Side-chain changes in a nanobody directed at competence protein ComFB

The target was the bacterial competence protein ComFB: MAEIQMINKMESVVKSVVENYLHDHPDICSCERCTLDMIALTLNALPPRYVVTTLGEVVTSVDLQGIQSTADIMMALMRSIEIVKKKPRH

The starting nanobody, numbered sequentially along its chain like the target, was: EVQLQASGGGFVQPGGSLRLSCAASGALDSDGAMGWFRQAPGKEREFVSAISWSEDVIHYYADSVKGRFTISRDNSKNTVYLQMNSLRAEDTATYYCAWVILTSDYRLNFYWGQGTQVTVSS

Co-folded model of the target and the binder:
């Protein structure tokens, strides 16, 4: 019997957005601490989306359409990058 | 493919005002956002302001410009405006507008316009 779990779908979304952005902008520090700080700050600036799912199921971008605007994600990311760039903890 | 044209830059004394415009050719999705960014010589490009294209309009400002800059849009002209008041020497930069979308692979895609120069000096 498959194990069920509760997850915040925004975690995988934000992780991907931050990692893609850092890959495209190598001038920004992408060490583990800076990356995790940016992810955490971005997540904390966005409404969470907790769902109950089966362990091992893949969360897709289709599940998030109509829930979170591009503007909110972009703004949360930009503020998070600014904060980490000014005061890196590495 | 969206193409953007920024205009309205110029020379102004400290304390003065300028109004930038960013006109888009092409359809803009309600899921996207229009943003203003700036880059001073020898510095990295930084976020200034953004406005959502959704029906529920949301305005965003960097802390350094809050209270001095106002972003607005005119959907009938596919145009975004940045009203810049109380300008300071630190605001001197090339200003760029960008259309921003989030793709299905979780990538923010930026479609950049050409920059417009703002110079604040006495």

All structures and effects described here came from computation, and none was measured by experiment.

Computationally, the binder carrying D56K in CDR2 with I101R and R107K in CDR3 bound more favorably than the starting design, and it became the incumbent. Lysine at 107 did what arginine had done, lying against the target's N20 and forming a salt bridge with its D24. Position 101 only grazed the target's T70 before and after, and position 56 made no lasting contact. The binder's Y106 gained a backbone-to-backbone hydrogen bond with the target's V17. This may have seated CDR3 better, but no single change could be credited.

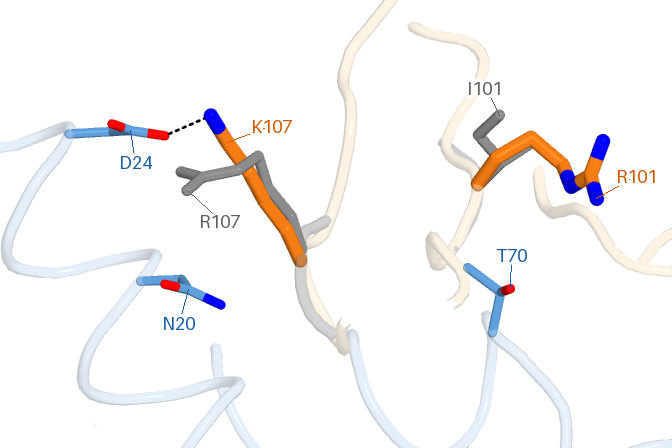
R107K and I101R near the target's N20, D24 and T70, with old side chains in gray, new ones in orange and target residues in blue. Throughout, dashed lines are the polar contacts of just the one model drawn; the discussion ignores those that don't recur across predictions.

Following G32P in CDR1, S54V in CDR2 and F110R in CDR3, the complex was predicted to be far less stable, and the incumbent stayed. The mutant could not be placed on the target with confidence, so its contacts were unknown. In the incumbent, G32 brushed the target's T70, S54 lay clear, and F110 rested against the target's Y21. Exchanging that aromatic partner for a charged side chain was a plausible cause, as was forcing a rigid proline into a glycine position.

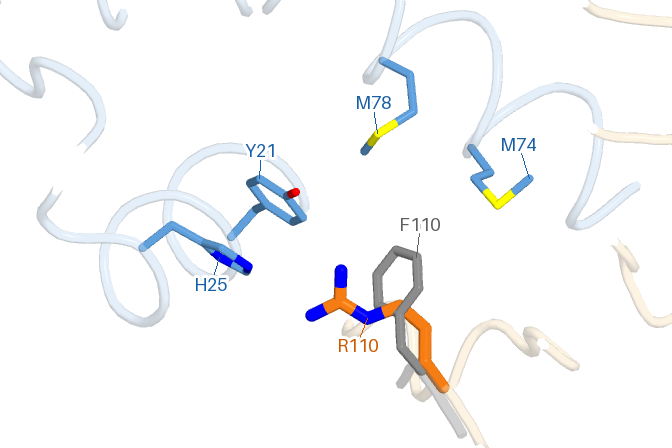
F110R with the target's Y21, H25, M74 and M78.

With K56D and I58S in CDR2 and Y106G in CDR3, predicted binding was about the same as for the incumbent, which was retained. Position 56 remained out of contact, and serine at 58 gave up a faint touch on the target's D72 and M75. Glycine at 106 lost the tyrosine's packing against the target's V13 and S16 but kept the backbone hydrogen bonds to V17 and N20. Such bonds need no side chain, which may explain why so large a ring could be spared.

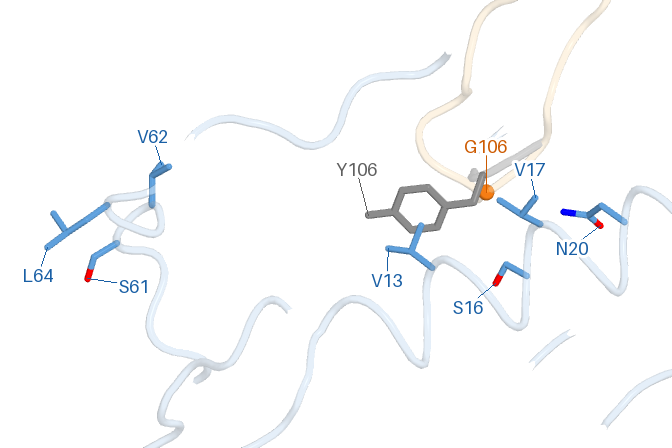
Y106G with the target's V13, S16, V17, N20, S61, V62 and L64.

Applied to the incumbent, K56M and I58L in CDR2 with F110L in CDR3 strongly disfavored binding in the model and were not kept. Neither new CDR2 residue held a contact, and leucine at 110 lost the phenylalanine's packing with the target's Y21. The binder shifted, and backbone hydrogen bonds from its L102 and Y106 to the target's T70 and V17 disappeared. Leucine is hydrophobic but lacks a broad, flat face, so the loss of the ring may have loosened CDR3, although that change was not isolated.

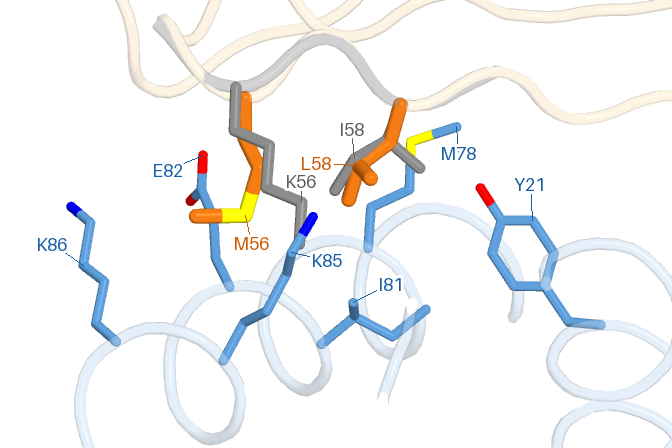
I58L and K56M, with the old binder laid onto the new pose, and the target's Y21, M78, I81, E82, K85 and K86.

The CDR2 change S54Y was predicted to enhance affinity, and this mutant became the incumbent. Neither serine nor tyrosine made a persistent contact with the target. The new contacts lay elsewhere, as the binder's framework residues F37 and F47, together with A50 in CDR2, closed against the target's M74. A flexible, nonpolar methionine suits such a hydrophobic cluster, and the tighter packing may account for the gain. The contacts did not reveal how position 54 brought it about.

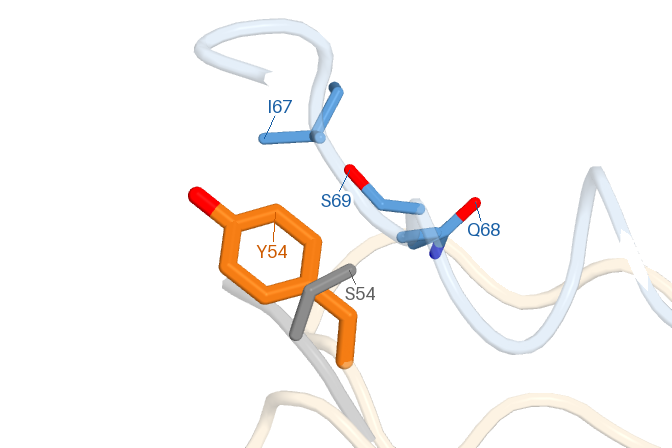
S54Y with the target's I67, Q68 and S69.

The binder carrying E55D in CDR2 was computed to bind comparably to the incumbent and did not replace it. The change shortened an acidic side chain that did not engage the target in either form. A new hydrogen bond between the binder's D31 and the target's S69 brought no evident advantage.

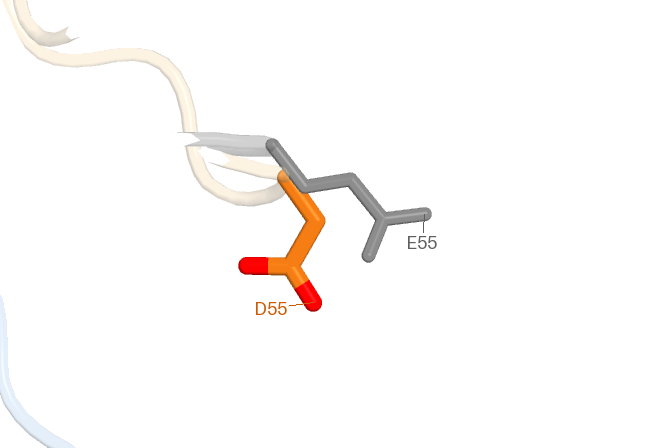
E55D, with no target residue close enough to be drawn.

Following L28I in CDR1, the modelled complex was about equally stable, and leucine was retained. Neither isomer maintained contact with the target, so moving the branch point of the side chain presumably had little to disturb.

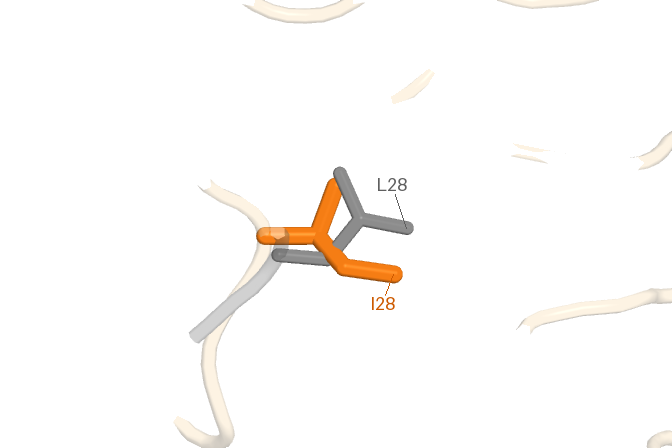
L28I, with no target residue near enough to be shown.

With I58P in place in CDR2, predicted binding was weaker than for the incumbent, and the change was dropped. In this incumbent, I58 lay against the target's helical residues A71, D72 and M75, whereas proline merely skimmed D72. The binder's F47 and A50 lost the target's M74, and its Y60 lost R79. New contacts from F47 to M75 and from Y60 to D72 apparently did not compensate. Serine had been tolerated here when isoleucine was hardly engaged, suggesting that the value of isoleucine depended on how closely CDR2 sat against the helix.

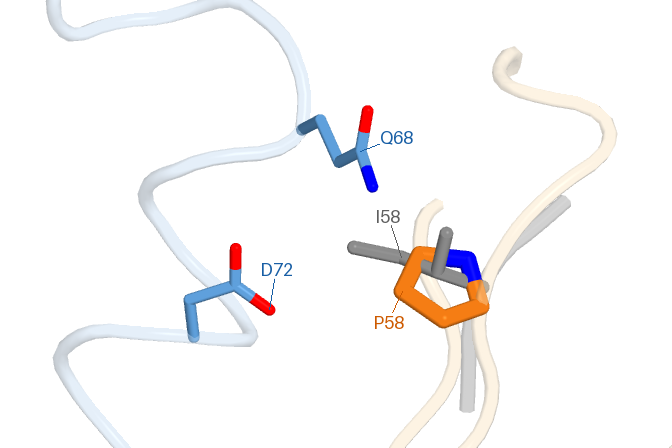
I58P, with the old binder laid onto the new pose, and the target's Q68 and D72.

Applied to the incumbent, A50Y in CDR2 was predicted to disfavor binding and was set aside. The small alanine had fitted against the target's M74 and M75, while tyrosine touched A71 and M74 instead. The binder's F110 gained contact with M74, but its D63 lost packing against the target's E82. The ring probably took up more room than this close approach allowed, rearranging the interface without improving it.

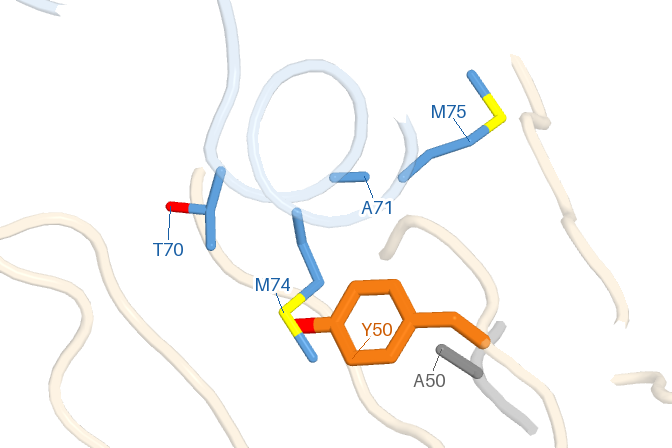
A50Y with the target's T70, A71, M74 and M75.

Together, G32P in CDR1, Y54N in CDR2 and L108P in CDR3 were predicted to reduce affinity greatly, and none was adopted. Proline at 32 grazed the target's T70 as glycine had, and asparagine at 54 just reached its S69. L108 had bridged the target's V17 and M74, whereas proline lay against Y21 and M74. The binder moved, and its F37 and F47 lost M74. Losing the hydrophobic bridge was a likely contributor, though either proline could also have strained its loop.

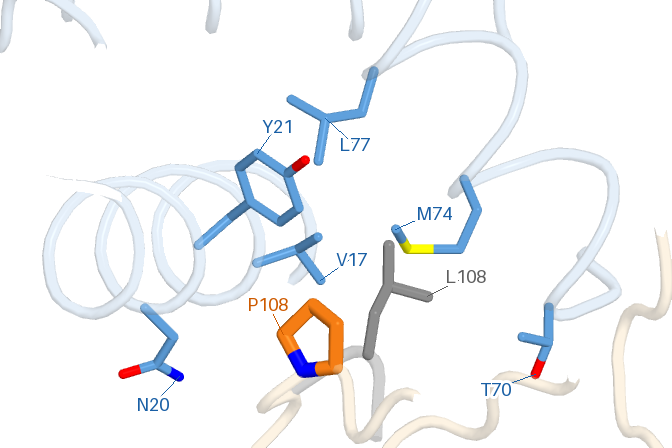
L108P with the target's V17, N20, Y21, T70, M74 and L77.

Computationally, the binder carrying I51L in CDR2 bound less favorably than the incumbent, which stood. Isoleucine had only a glancing contact with the target's M75, and leucine had none that lasted. The larger differences were indirect: the binder's F37 and A50 lost the target's M74, and its I58 lost A71, although F47 and Y60 gained contacts with M75 and A71, respectively. The β-branched isoleucine may have helped to hold neighboring binder residues in position.

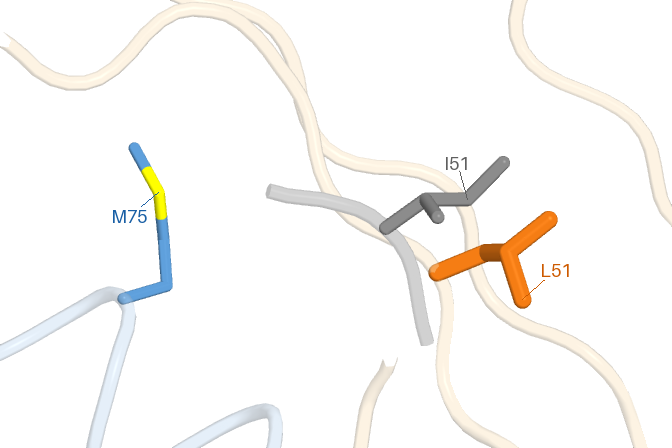
I51L with the target's M75.

Following S52I, K56A and I58A, all in CDR2, the complex was predicted to be far less stable, and the changes were discarded. S52 had lightly touched the target's A71 and M75, while the larger isoleucine leaned on I67 and Q68. Alanine at 58 gave up the packing against A71, D72 and M75 for a slight touch on Q68, and position 56 stayed clear. The binder's F37 and A50 again lost the target's M74. Adding bulk at 52 while removing it at 58 may have drawn the loop away from the methionines.

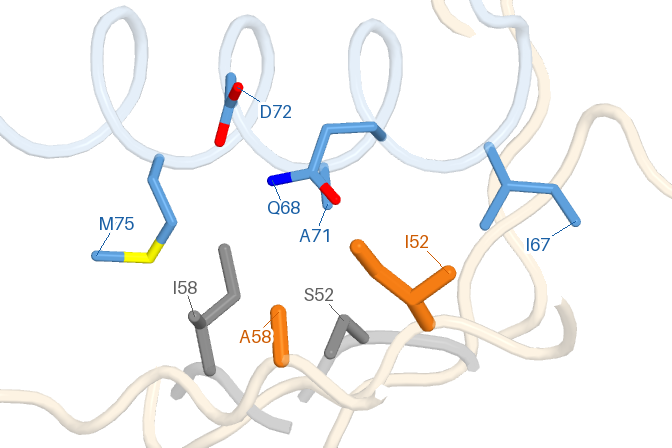
S52I and I58A with the target's I67, Q68, A71, D72 and M75.

With L108V alone in CDR3, predicted binding was much weaker than for the incumbent, so leucine stayed. Like proline, valine touched the target's Y21 and M74 and no longer reached V17. The binder's L102 and Y106 moved against V17, and its D105 gained a backbone hydrogen bond to the target's N20, but its F37, F47 and A50 all lost M74. Valine is only one carbon smaller than leucine, so hydrophobicity alone was evidently insufficient. The position seemed to need leucine's reach to span V17 and M74.

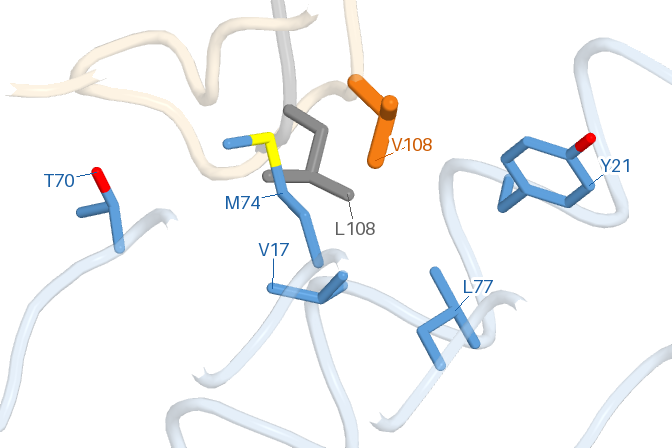
L108V with the target's V17, Y21, T70, M74 and L77.

Applied to the incumbent, Y54F, E55Y and K56S in CDR2 were roughly neutral for predicted binding and were not carried forward. None of these positions held the target before or after, which may explain their tolerance of a lost hydroxyl, an added ring and the removal of two charges. The binder's D31 gained hydrogen bonds to the target's T70 without a clear benefit.

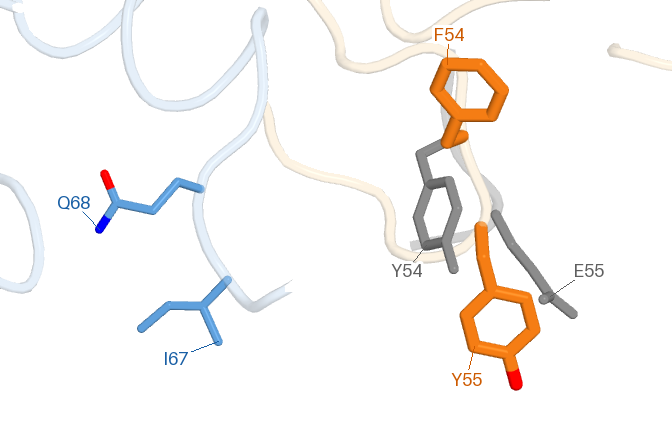
Y54F and E55Y with the target's I67 and Q68.

On its own, Y54N in CDR2 was computed to be about affinity-neutral, and the incumbent was kept. Asparagine brushed the target's S69, where tyrosine had made no regular contact. The earlier gain from S54Y therefore did not seem to require an aromatic ring. The result also pointed to the prolines as the likelier source of the loss when Y54N accompanied G32P and L108P.

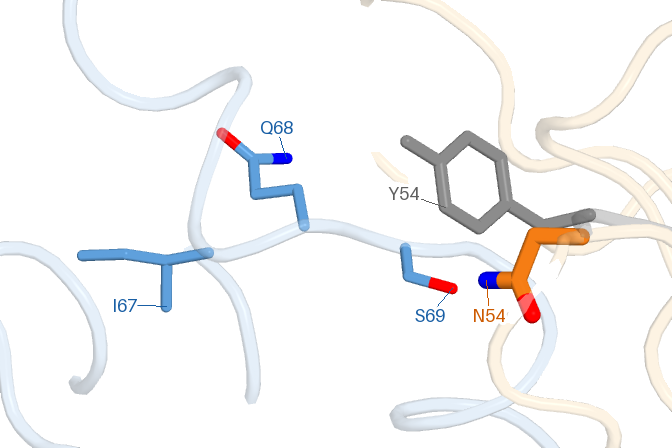
Y54N with the target's I67, Q68 and S69.

The binder carrying I58L in CDR2 with D105Q and F110L in CDR3 was computed to bind far less favorably than the incumbent and was not retained. Leucine at 58 traded close packing against the target's A71, D72 and M75 for marginal contact with S69 and D72, and leucine at 110 scarcely met the target's Y21. Position 105 went from skimming the target's S16 and N20 to making a backbone hydrogen bond with N20. Contacts from the binder's A50, Y60 and D63 to the target's M74, R79 and E82, respectively, were lost. Both mutants combining I58L with F110L thus fared poorly, plausibly through a worse fit, but the two changes were never separated.

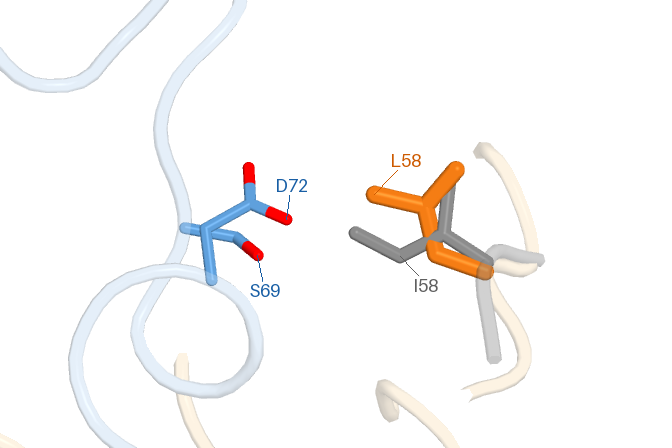
I58L, with the old binder laid onto the new pose, and the target's S69 and D72.

Following R101M, L102G and K107L in CDR3, the complex was predicted to be much less stable, and the incumbent stayed. No reliable placement of this mutant emerged. In the incumbent, R101 only grazed the target's T70, L102 lay against T70 and bonded to it through the backbone, and K107 rested against the target's N20 while pairing with D24. Glycine would remove packing and loosen the loop, and leucine cannot form a salt bridge, so either could have contributed.

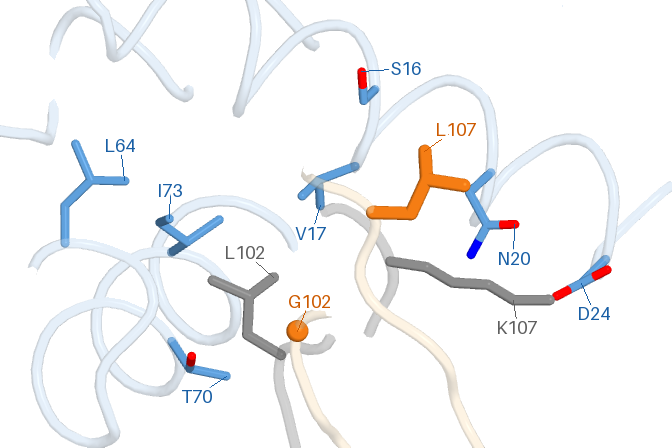
L102G and K107L with the target's S16, V17, N20, D24, L64, T70 and I73.

The best design overall carried S54Y, D56K, I101R and R107K. It was predicted to bind far better than the starting nanobody, with moderate confidence in the modelled interface. Its sequence was: EVQLQASGGGFVQPGGSLRLSCAASGALDSDGAMGWFRQAPGKEREFVSAISWYEKVIHYYADSVKGRFTISRDNSKNTVYLQMNSLRAEDTATYYCAWVRLTSDYKLNFYWGQGTQVTVSS

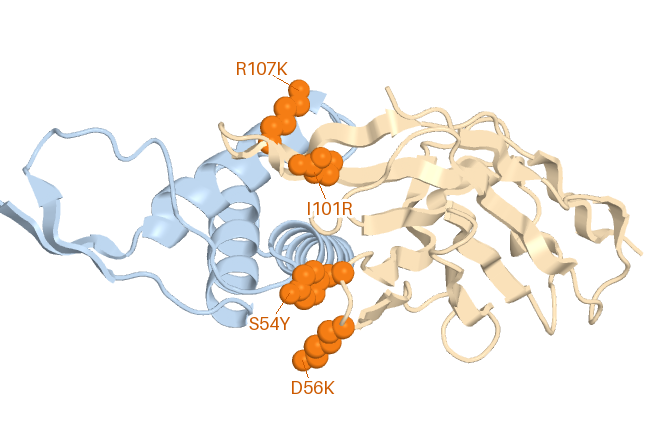
The whole final complex, with the target in pale blue, the binder in pale orange and the side chains that differ from the start as orange spheres.

The predictions favored a close hydrophobic fit around the target's helical M74 and M75, supplied by the binder's F37, F47, A50, I58, Y60, V100 and L108. The clearest preferences, from single changes, were for leucine at 108 to span the target's V17 and M74, a small residue at 50, and isoleucine at 51 and 58. Less certainly, since the evidence came from combined changes, they favored an aromatic ring at 110 against the target's Y21, leucine at 102 against T70, and a positive side chain at 107 opposite D24. At the binder's position 106, the backbone bonds to the target's V17 and N20 appeared to matter more than the side chain.

Binder positions 28 and 54 to 56 made little contact and accepted several substitutions, although position 54 could influence packing elsewhere. The predictions argued against bulk at 50, a shorter side chain at 108 and proline at 58, and they cast doubt on proline at 32. Above all, they disfavored changes that loosened the cluster around the target's M74, even when new contacts appeared in exchange.